Student: How does a binder grip a helical surface where greasy leucines and valines lie among charged side chains?

Tutor: In general, it must cover the hydrocarbon without stranding polar groups away from water. Here the target is UPF0215 protein DRO36_02285 from a Candidatus Bathyarchaeota archaeon, and the binder is a nanobody. All structures and outcomes we discuss are computed predictions about the interface, not measurements.

Student: I have both chains, numbered sequentially rather than by an antibody scheme.

Target: MWCCFCSSSRKIWVENLSFFRLHGVKREIRVVGIDDGNFFLRGVGKVNLVGVVFRGGEWVDGVLRTKIDVDGFDATKKIVKMVRESNHYGQIRVLMLTKICFGRSNIVDVEKVFRGVKRPVIVFMRKPLNMGRLKLRVKDTKNETEKLRVLENLKKEFLRIGKDFWMLLFGVERFDAEKILEITLKNTLPEPLRVARLVALSLNRLKT

Starting nanobody: EVQLVESGGGLVQAGGSLRLSCVASGITSLKEVTAWYRQPPGNERDWVATIIGNIRIYADSVKGRFTVSRDNAKNTLYLQMNSLEPEDTATYYCWDYRDDIWGQGTLVTVSS

In silico complex, binder last:
């Protein structure tokens, strides 16, 4: 047993976990769902990325917006900026995403989102990520090498939740993520994600 | 075929109120018409308010002044606009997300 390991590494490990971990899940937990509308994009330019801040699964506290480049690589920093600069940042306890690729090929480094926002992140999916398809999607796009590095460095296992759902978890344990899902899921999506998708779809309709 | 018809726009002085209506027809029920949008002169269309089930959400610029509601029996979505400001001048649209259609809009002009 090692004093060096116990005193130094363990302290850093515990502080990082405590800083980012949930300490119980309340029914009114603040969750922001982030989406770009999940529809077919045409052309070039910018697309809206929408965050909807929910109190549990019932009340909306706010709507956040930013723009990202179609086929860009700015979604990671734009998500971090949008959330950290919002009036809701102090209350937000968890971020939710439905995917890691927005704006056609704008890959999100979810680990960097987690570390930059300093809040747990749940990627909620109806199917596991298809890494082969994602790699094809980024081929011949700007920042292809960096996008591929993000995809290749994603080592987390997809956790199956119930019959029909899958999750990637950053800074949150399975038990707490399942409670958050129970609070927020009303149909096929958690409400923060469903409403964010609906709003983003409308804002980005003129880009199709 | 689903059609959306907005009405209730007009000229109003600052501080005044208007109630906009959006009537949906066809096979789509009112529950599928979920949002109001507006397009100020010379600017992009922007989101105003959404109603989804019992949830009502608003853009920061209209929160506390506008109320979205609906009447399922009449297939009608409403936007009650109070304390109107000149910056609220725009053509107002409703949108049905399931059929991805828009109405032709109703013009609201707010004078000083």

Each mutant is compared with the reference, the best design so far. Take T34N, T50S and Y97T. Neither threonine has a steady contact, while Tyr97 in CDR3 rests on target Leu198. Is this a neutral change?

Tutor: Yes, predicted binding is about the same, so the reference stays. Ser50 hydrogen-bonds to target Ser202, Thr97 grazes target Leu201, and Asn34 makes no steady contact. The new bond may offset the lost ring.

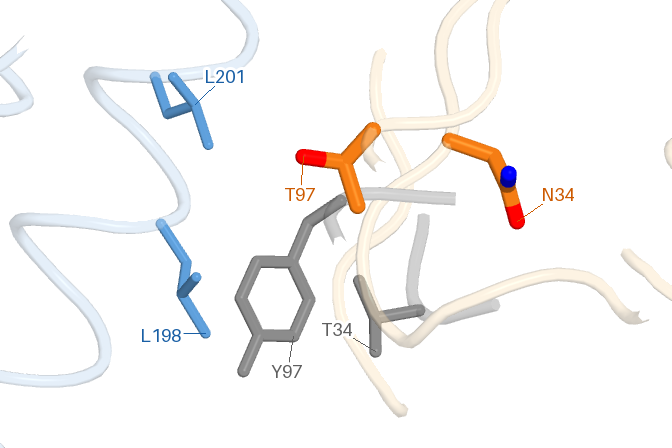
Y97T and T34N with target Leu198 and Leu201, showing old side chains in gray, new ones in orange and target residues in blue. Only one of the repeated predictions is pictured each time, with dashes for its possible hydrogen bonds; the discussion ignores those that don't recur across predictions.

Student: Explain what V33N, G53D and Y97F do. Val33 in CDR1 and Gly53 in CDR2 lack steady contacts, and Tyr97 meets target Leu198.

Tutor: They enhance predicted binding, making this the reference. The pose shifts, and Phe97 lies against target Leu198, Leu201 and Ser202, its backbone hydrogen-bonding to target Arg205. Asp53 forms a salt bridge with target Arg194, despite the like charge of target Glu191 nearby. Asn33 brushes target Leu198. The ring and the bridge could both help, but neither is isolated.

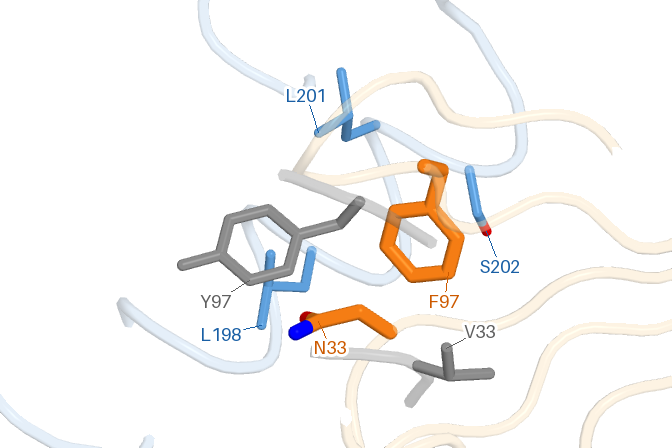
Y97F and V33N with target Leu198, Leu201 and Ser202.

Student: In CDR2, Ile55 touches target Val60 and Val195, and Ile57 touches target Val63 and Val199. Are I55F and I57A a gain or a loss?

Tutor: Seemingly a large loss, with no reliable complex predicted. A ring might crowd these valines while alanine leaves a gap, though either swap could be responsible.

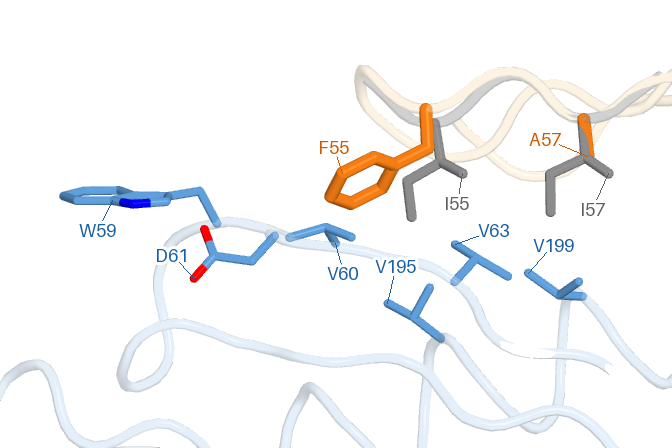
I55F and I57A overlaid on the reference pose, with target Val60, Val63, Val195 and Val199.

Student: Is I57V with F97Y neutral? Ile57 contacts target Val63 and Val199, and Phe97 spans target Leu198, Leu201 and Ser202.

Tutor: No, it is predicted to be detrimental. In a shifted pose, Val57 meets target Val60 and Val63, while Tyr97 keeps only target Leu201. Binder Tyr37 replaces Thr50 as the partner of target Ser202, and binder Asp46 pairs with target Arg65. Those gains apparently cannot repay the reduced hydrophobic coverage.

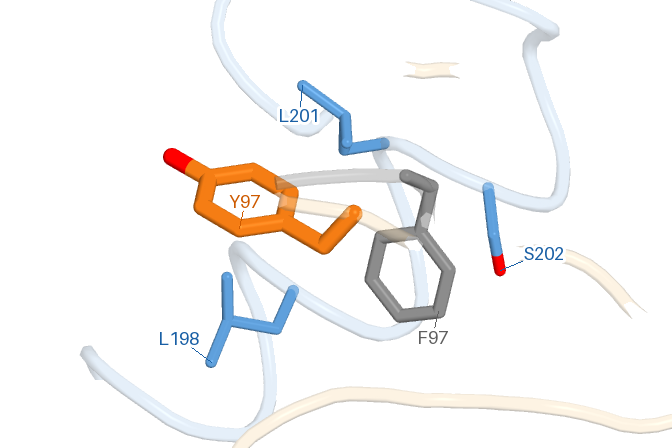
F97Y with target Leu198, Leu201 and Ser202.

Student: What do T50N and I57F do? Thr50 in CDR2 hydrogen-bonds to target Ser202, and Ile57 sits against target Val63 and Val199.

Tutor: They severely impair predicted binding, and no trustworthy pose emerges. Both side chains grow, so they may overfill a close-fitting region.

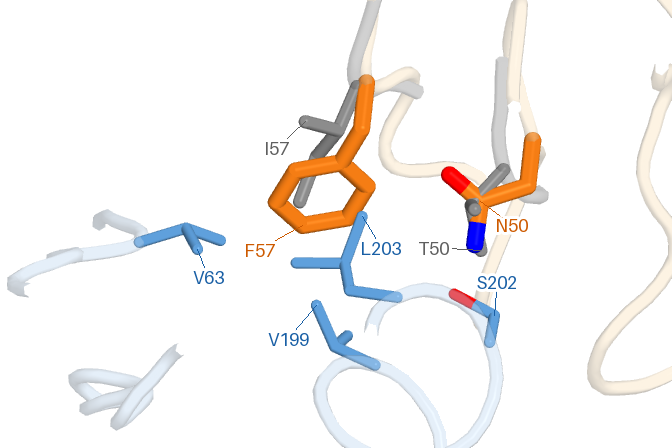
I57F and T50N overlaid on the reference pose, with target Val63, Val199, Ser202 and Leu203.

Student: Are E32D and I52N a gain or a loss? Glu32 in CDR1 skims target Leu198, while Ile52 in CDR2 leans on target Leu198 and Val199.

Tutor: Seemingly a large loss, again without a dependable predicted pose. An amide is a poor substitute for hydrocarbon against leucine and valine, so I suspect I52N, though E32D may contribute.

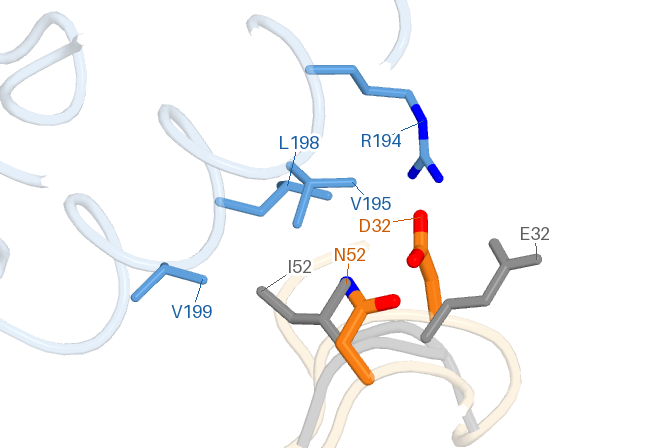
I52N and E32D overlaid on the reference pose, with target Arg194, Val195, Leu198 and Val199.

Student: Is L30S with I55L neutral? Leu30 in CDR1 has no steady contact, and Ile55 touches target Val60 and Val195.

Tutor: No, it is predicted to be strongly beneficial and becomes the reference. Leu55 reaches target Val63, while Ser30 stays clear. Binder Tyr37 settles against target Arg205, which loses its bond to the Phe97 backbone. Leucine branches farther from the backbone than isoleucine and may fit the valines better, but L30S could share the credit.

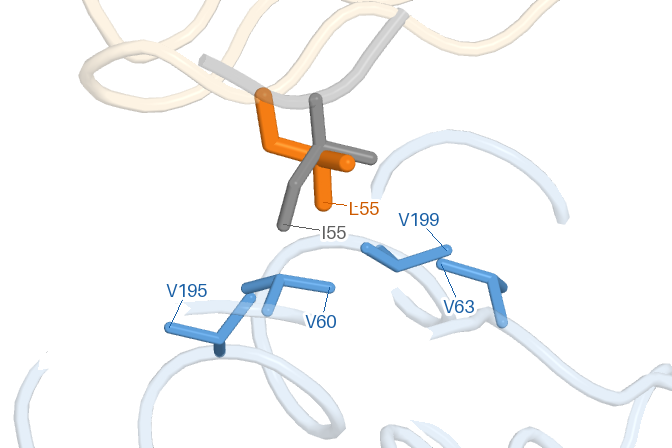
I55L with target Val60, Val63, Val195 and Val199.

Student: Explain what L55F alone does, given that Leu55 rests on target Val63.

Tutor: It greatly impairs predicted binding. Phe55 contacts target Phe54, Glu58, Val60 and Val195, but the pose shifts, separating binder Thr50 from target Ser202 and binder Tyr37 from target Arg205. The ring seems to find room at the expense of the wider fit.

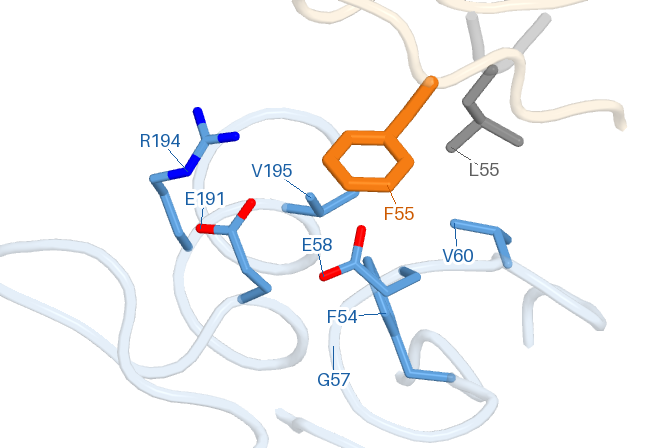
L55F with target Phe54, Glu58, Val60 and Val195.

Student: Is L55F with D100E a gain or a loss? Leu55 meets target Val63, and Asp100 in CDR3 just grazes target Lys207.

Tutor: Seemingly a large loss in predicted binding. The longer Glu100 forms a salt bridge with target Arg205, but Phe55 takes the same partners as before, the pose moves, and binder Thr50 again loses target Ser202. The bridge apparently cannot compensate for the ring.

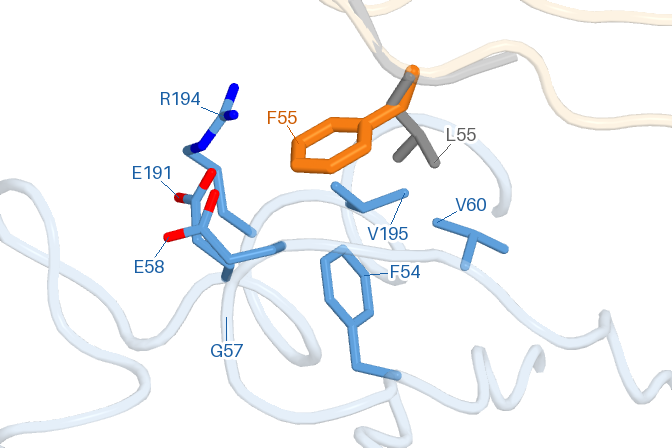
L55F with target Phe54, Glu58, Val60 and Val195, the reference binder overlaid on the mutant's pose.

Student: Is E32N neutral? Glu32 now has no steady contact.

Tutor: No, it is predicted to be beneficial, and it becomes the reference. Asn32 lightly touches target Arg194 and Leu198, while binder Ile52 loses target Val199 and Phe97 loses target Leu198. These contacts do not readily explain the gain.

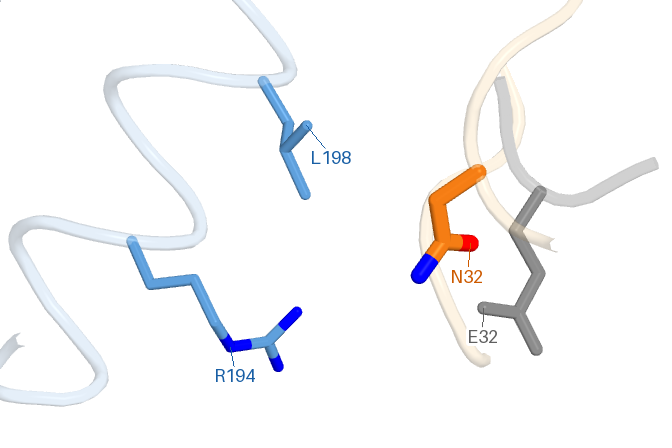
E32N with target Arg194 and Leu198.

Student: What do T34M, N54D and F97I do? Binder Thr34 and Asn54 have no steady partners, and Phe97 covers target Leu201 and Ser202.

Tutor: They impair predicted binding. Ile97 keeps both partners, and Met34 and Asp54 find none. Target Arg205 gains a salt bridge with binder Asp100 but loses the rings of binder Tyr37 and Trp102, possibly a poor trade.

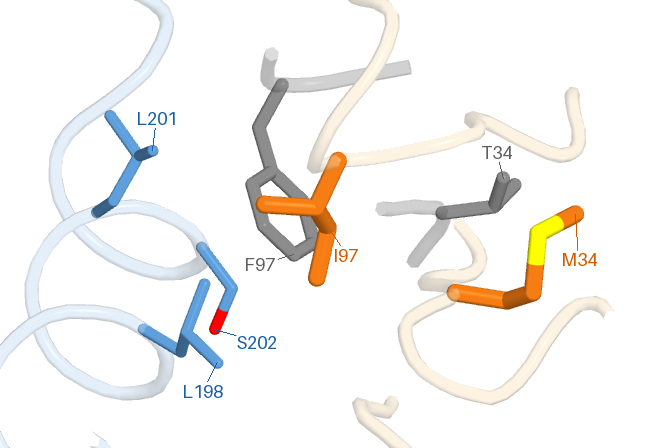
F97I and T34M with target Leu198, Leu201 and Ser202.

Student: Is F97I by itself, against target Leu201 and Ser202, a gain or a loss?

Tutor: Seemingly a loss, by prediction. Ile97 touches the same residues, but binder Tyr37 again moves from target Arg205 to Leu206 as the Asp100 bridge forms, and binder Leu55 loses a contact with target Val60. Phenylalanine's flat ring may support the surrounding fit better than a branched chain does.

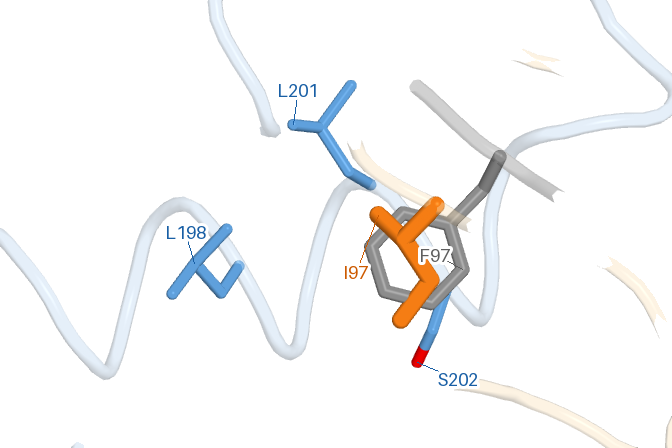
F97I with target Leu198, Leu201 and Ser202.

Student: Are K31L, T34M and F97I neutral together? Lys31 and Thr34 in CDR1 lack steady contacts, and Phe97 meets target Leu201 and Ser202.

Tutor: Yes, roughly neutral in the prediction, so the reference stays. Ile97 retains those partners, Leu31 and Met34 have none, and target Arg205 again trades binder Tyr37 and Trp102 for Asp100. The CDR1 swaps apparently offset F97I, but the contacts do not show how.

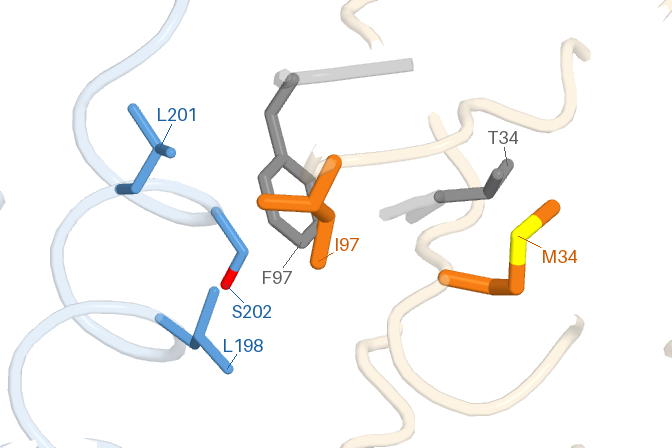
F97I and T34M beside target Leu198, Leu201 and Ser202.

Student: Explain what D99N does. Asp99 in CDR3 has no steady target contact.

Tutor: It leaves predicted binding essentially unchanged and is not kept. Asn99 has no partner either, so this charge probably matters little.

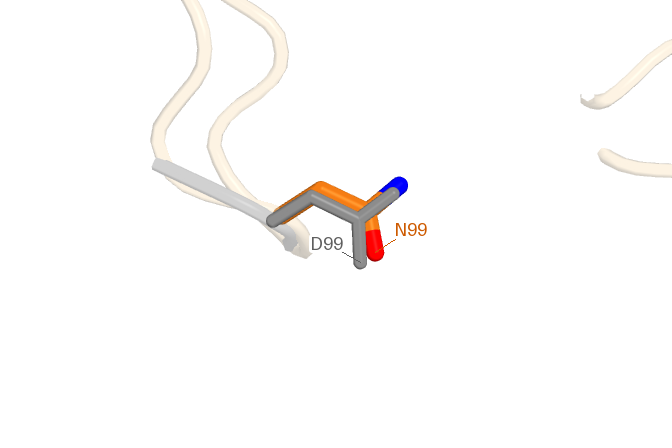
D99N, with no target residue near enough to draw.

Student: Are K31L and R98D a gain or a loss? Neither Lys31 nor CDR3's Arg98 steadily touches the target.

Tutor: Seemingly a loss in predicted binding. Neither replacement makes a steady contact. Binder Ile52 regains target Val199 and binder Arg45 meets target Leu206, while binder Tyr37 leaves target Arg205. Removing two positive charges and adding a negative one may act indirectly, but the cause is unclear.

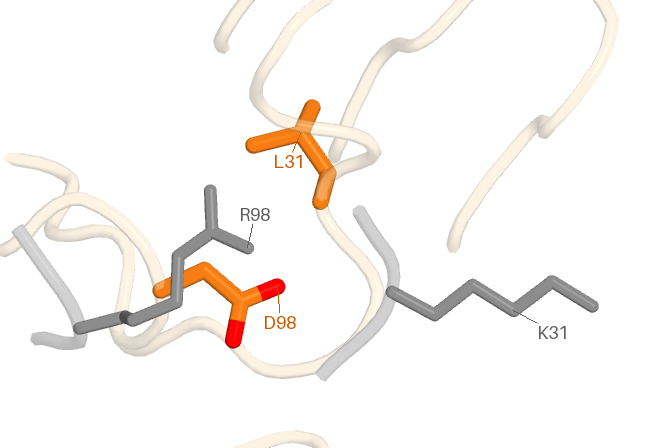
R98D and K31L, with the reference binder overlaid on the mutant's pose and no target residue near enough to draw.

Student: Is R56K with F97I neutral? Arg56 in CDR2 has no steady contact, and Phe97 lies on target Leu201 and Ser202.

Tutor: No, it is predicted to be detrimental. Lys56 stays clear and Ile97 keeps both partners. Binder Asp100 bridges to target Arg205, but binder Tyr37 loses that arginine and Ile57 loses target Val63. This resembles F97I alone, making that swap the likelier cause.

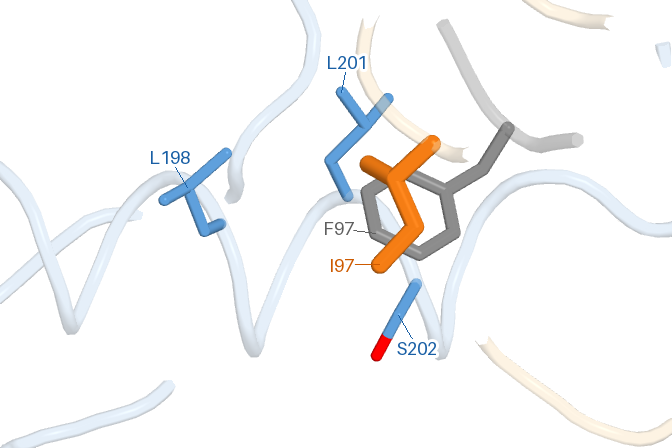
F97I beside target Leu198, Leu201 and Ser202.

Student: Which design comes out best overall?

Tutor: The one carrying L30S, E32N, V33N, G53D, I55L and Y97F. It has a confidently modelled interface and is predicted to bind far better than the start.

Final nanobody: EVQLVESGGGLVQAGGSLRLSCVASGITSSKNNTAWYRQPPGNERDWVATIIDNLRIYADSVKGRFTVSRDNAKNTLYLQMNSLEPEDTATYYCWDFRDDIWGQGTLVTVSS

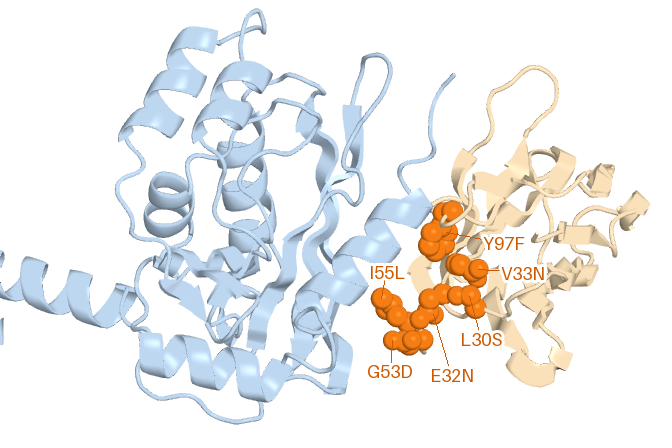
The final complex, with the target in pale blue, the binder in pale orange and side chains that differ from the start as orange spheres.

Student: What does this target want from a binder?

Tutor: The predictions favor aliphatic side chains in CDR2: Ile52 against target Leu198, Leu55 against target Val60 and Val63, and Ile57 against target Val63 and Val199. They favor Phe97 over target Leu201 and Ser202, and a small hydroxyl side chain, Thr50, bonded to that serine. Binder Tyr37, Trp95 and Trp102 surround target Arg205, Trp47 covers target Leu203, and Asp53 pairs with target Arg194. At binder position 32, asparagine is preferred to glutamate.

They disfavor phenylalanine at binder position 55 and, usually, isoleucine at 97. Resizing Ile57 or making Ile52 polar also looks risky, though those swaps appear only in combinations. An extra salt bridge to target Arg205 does not seem worth disturbing the aromatic contacts around it.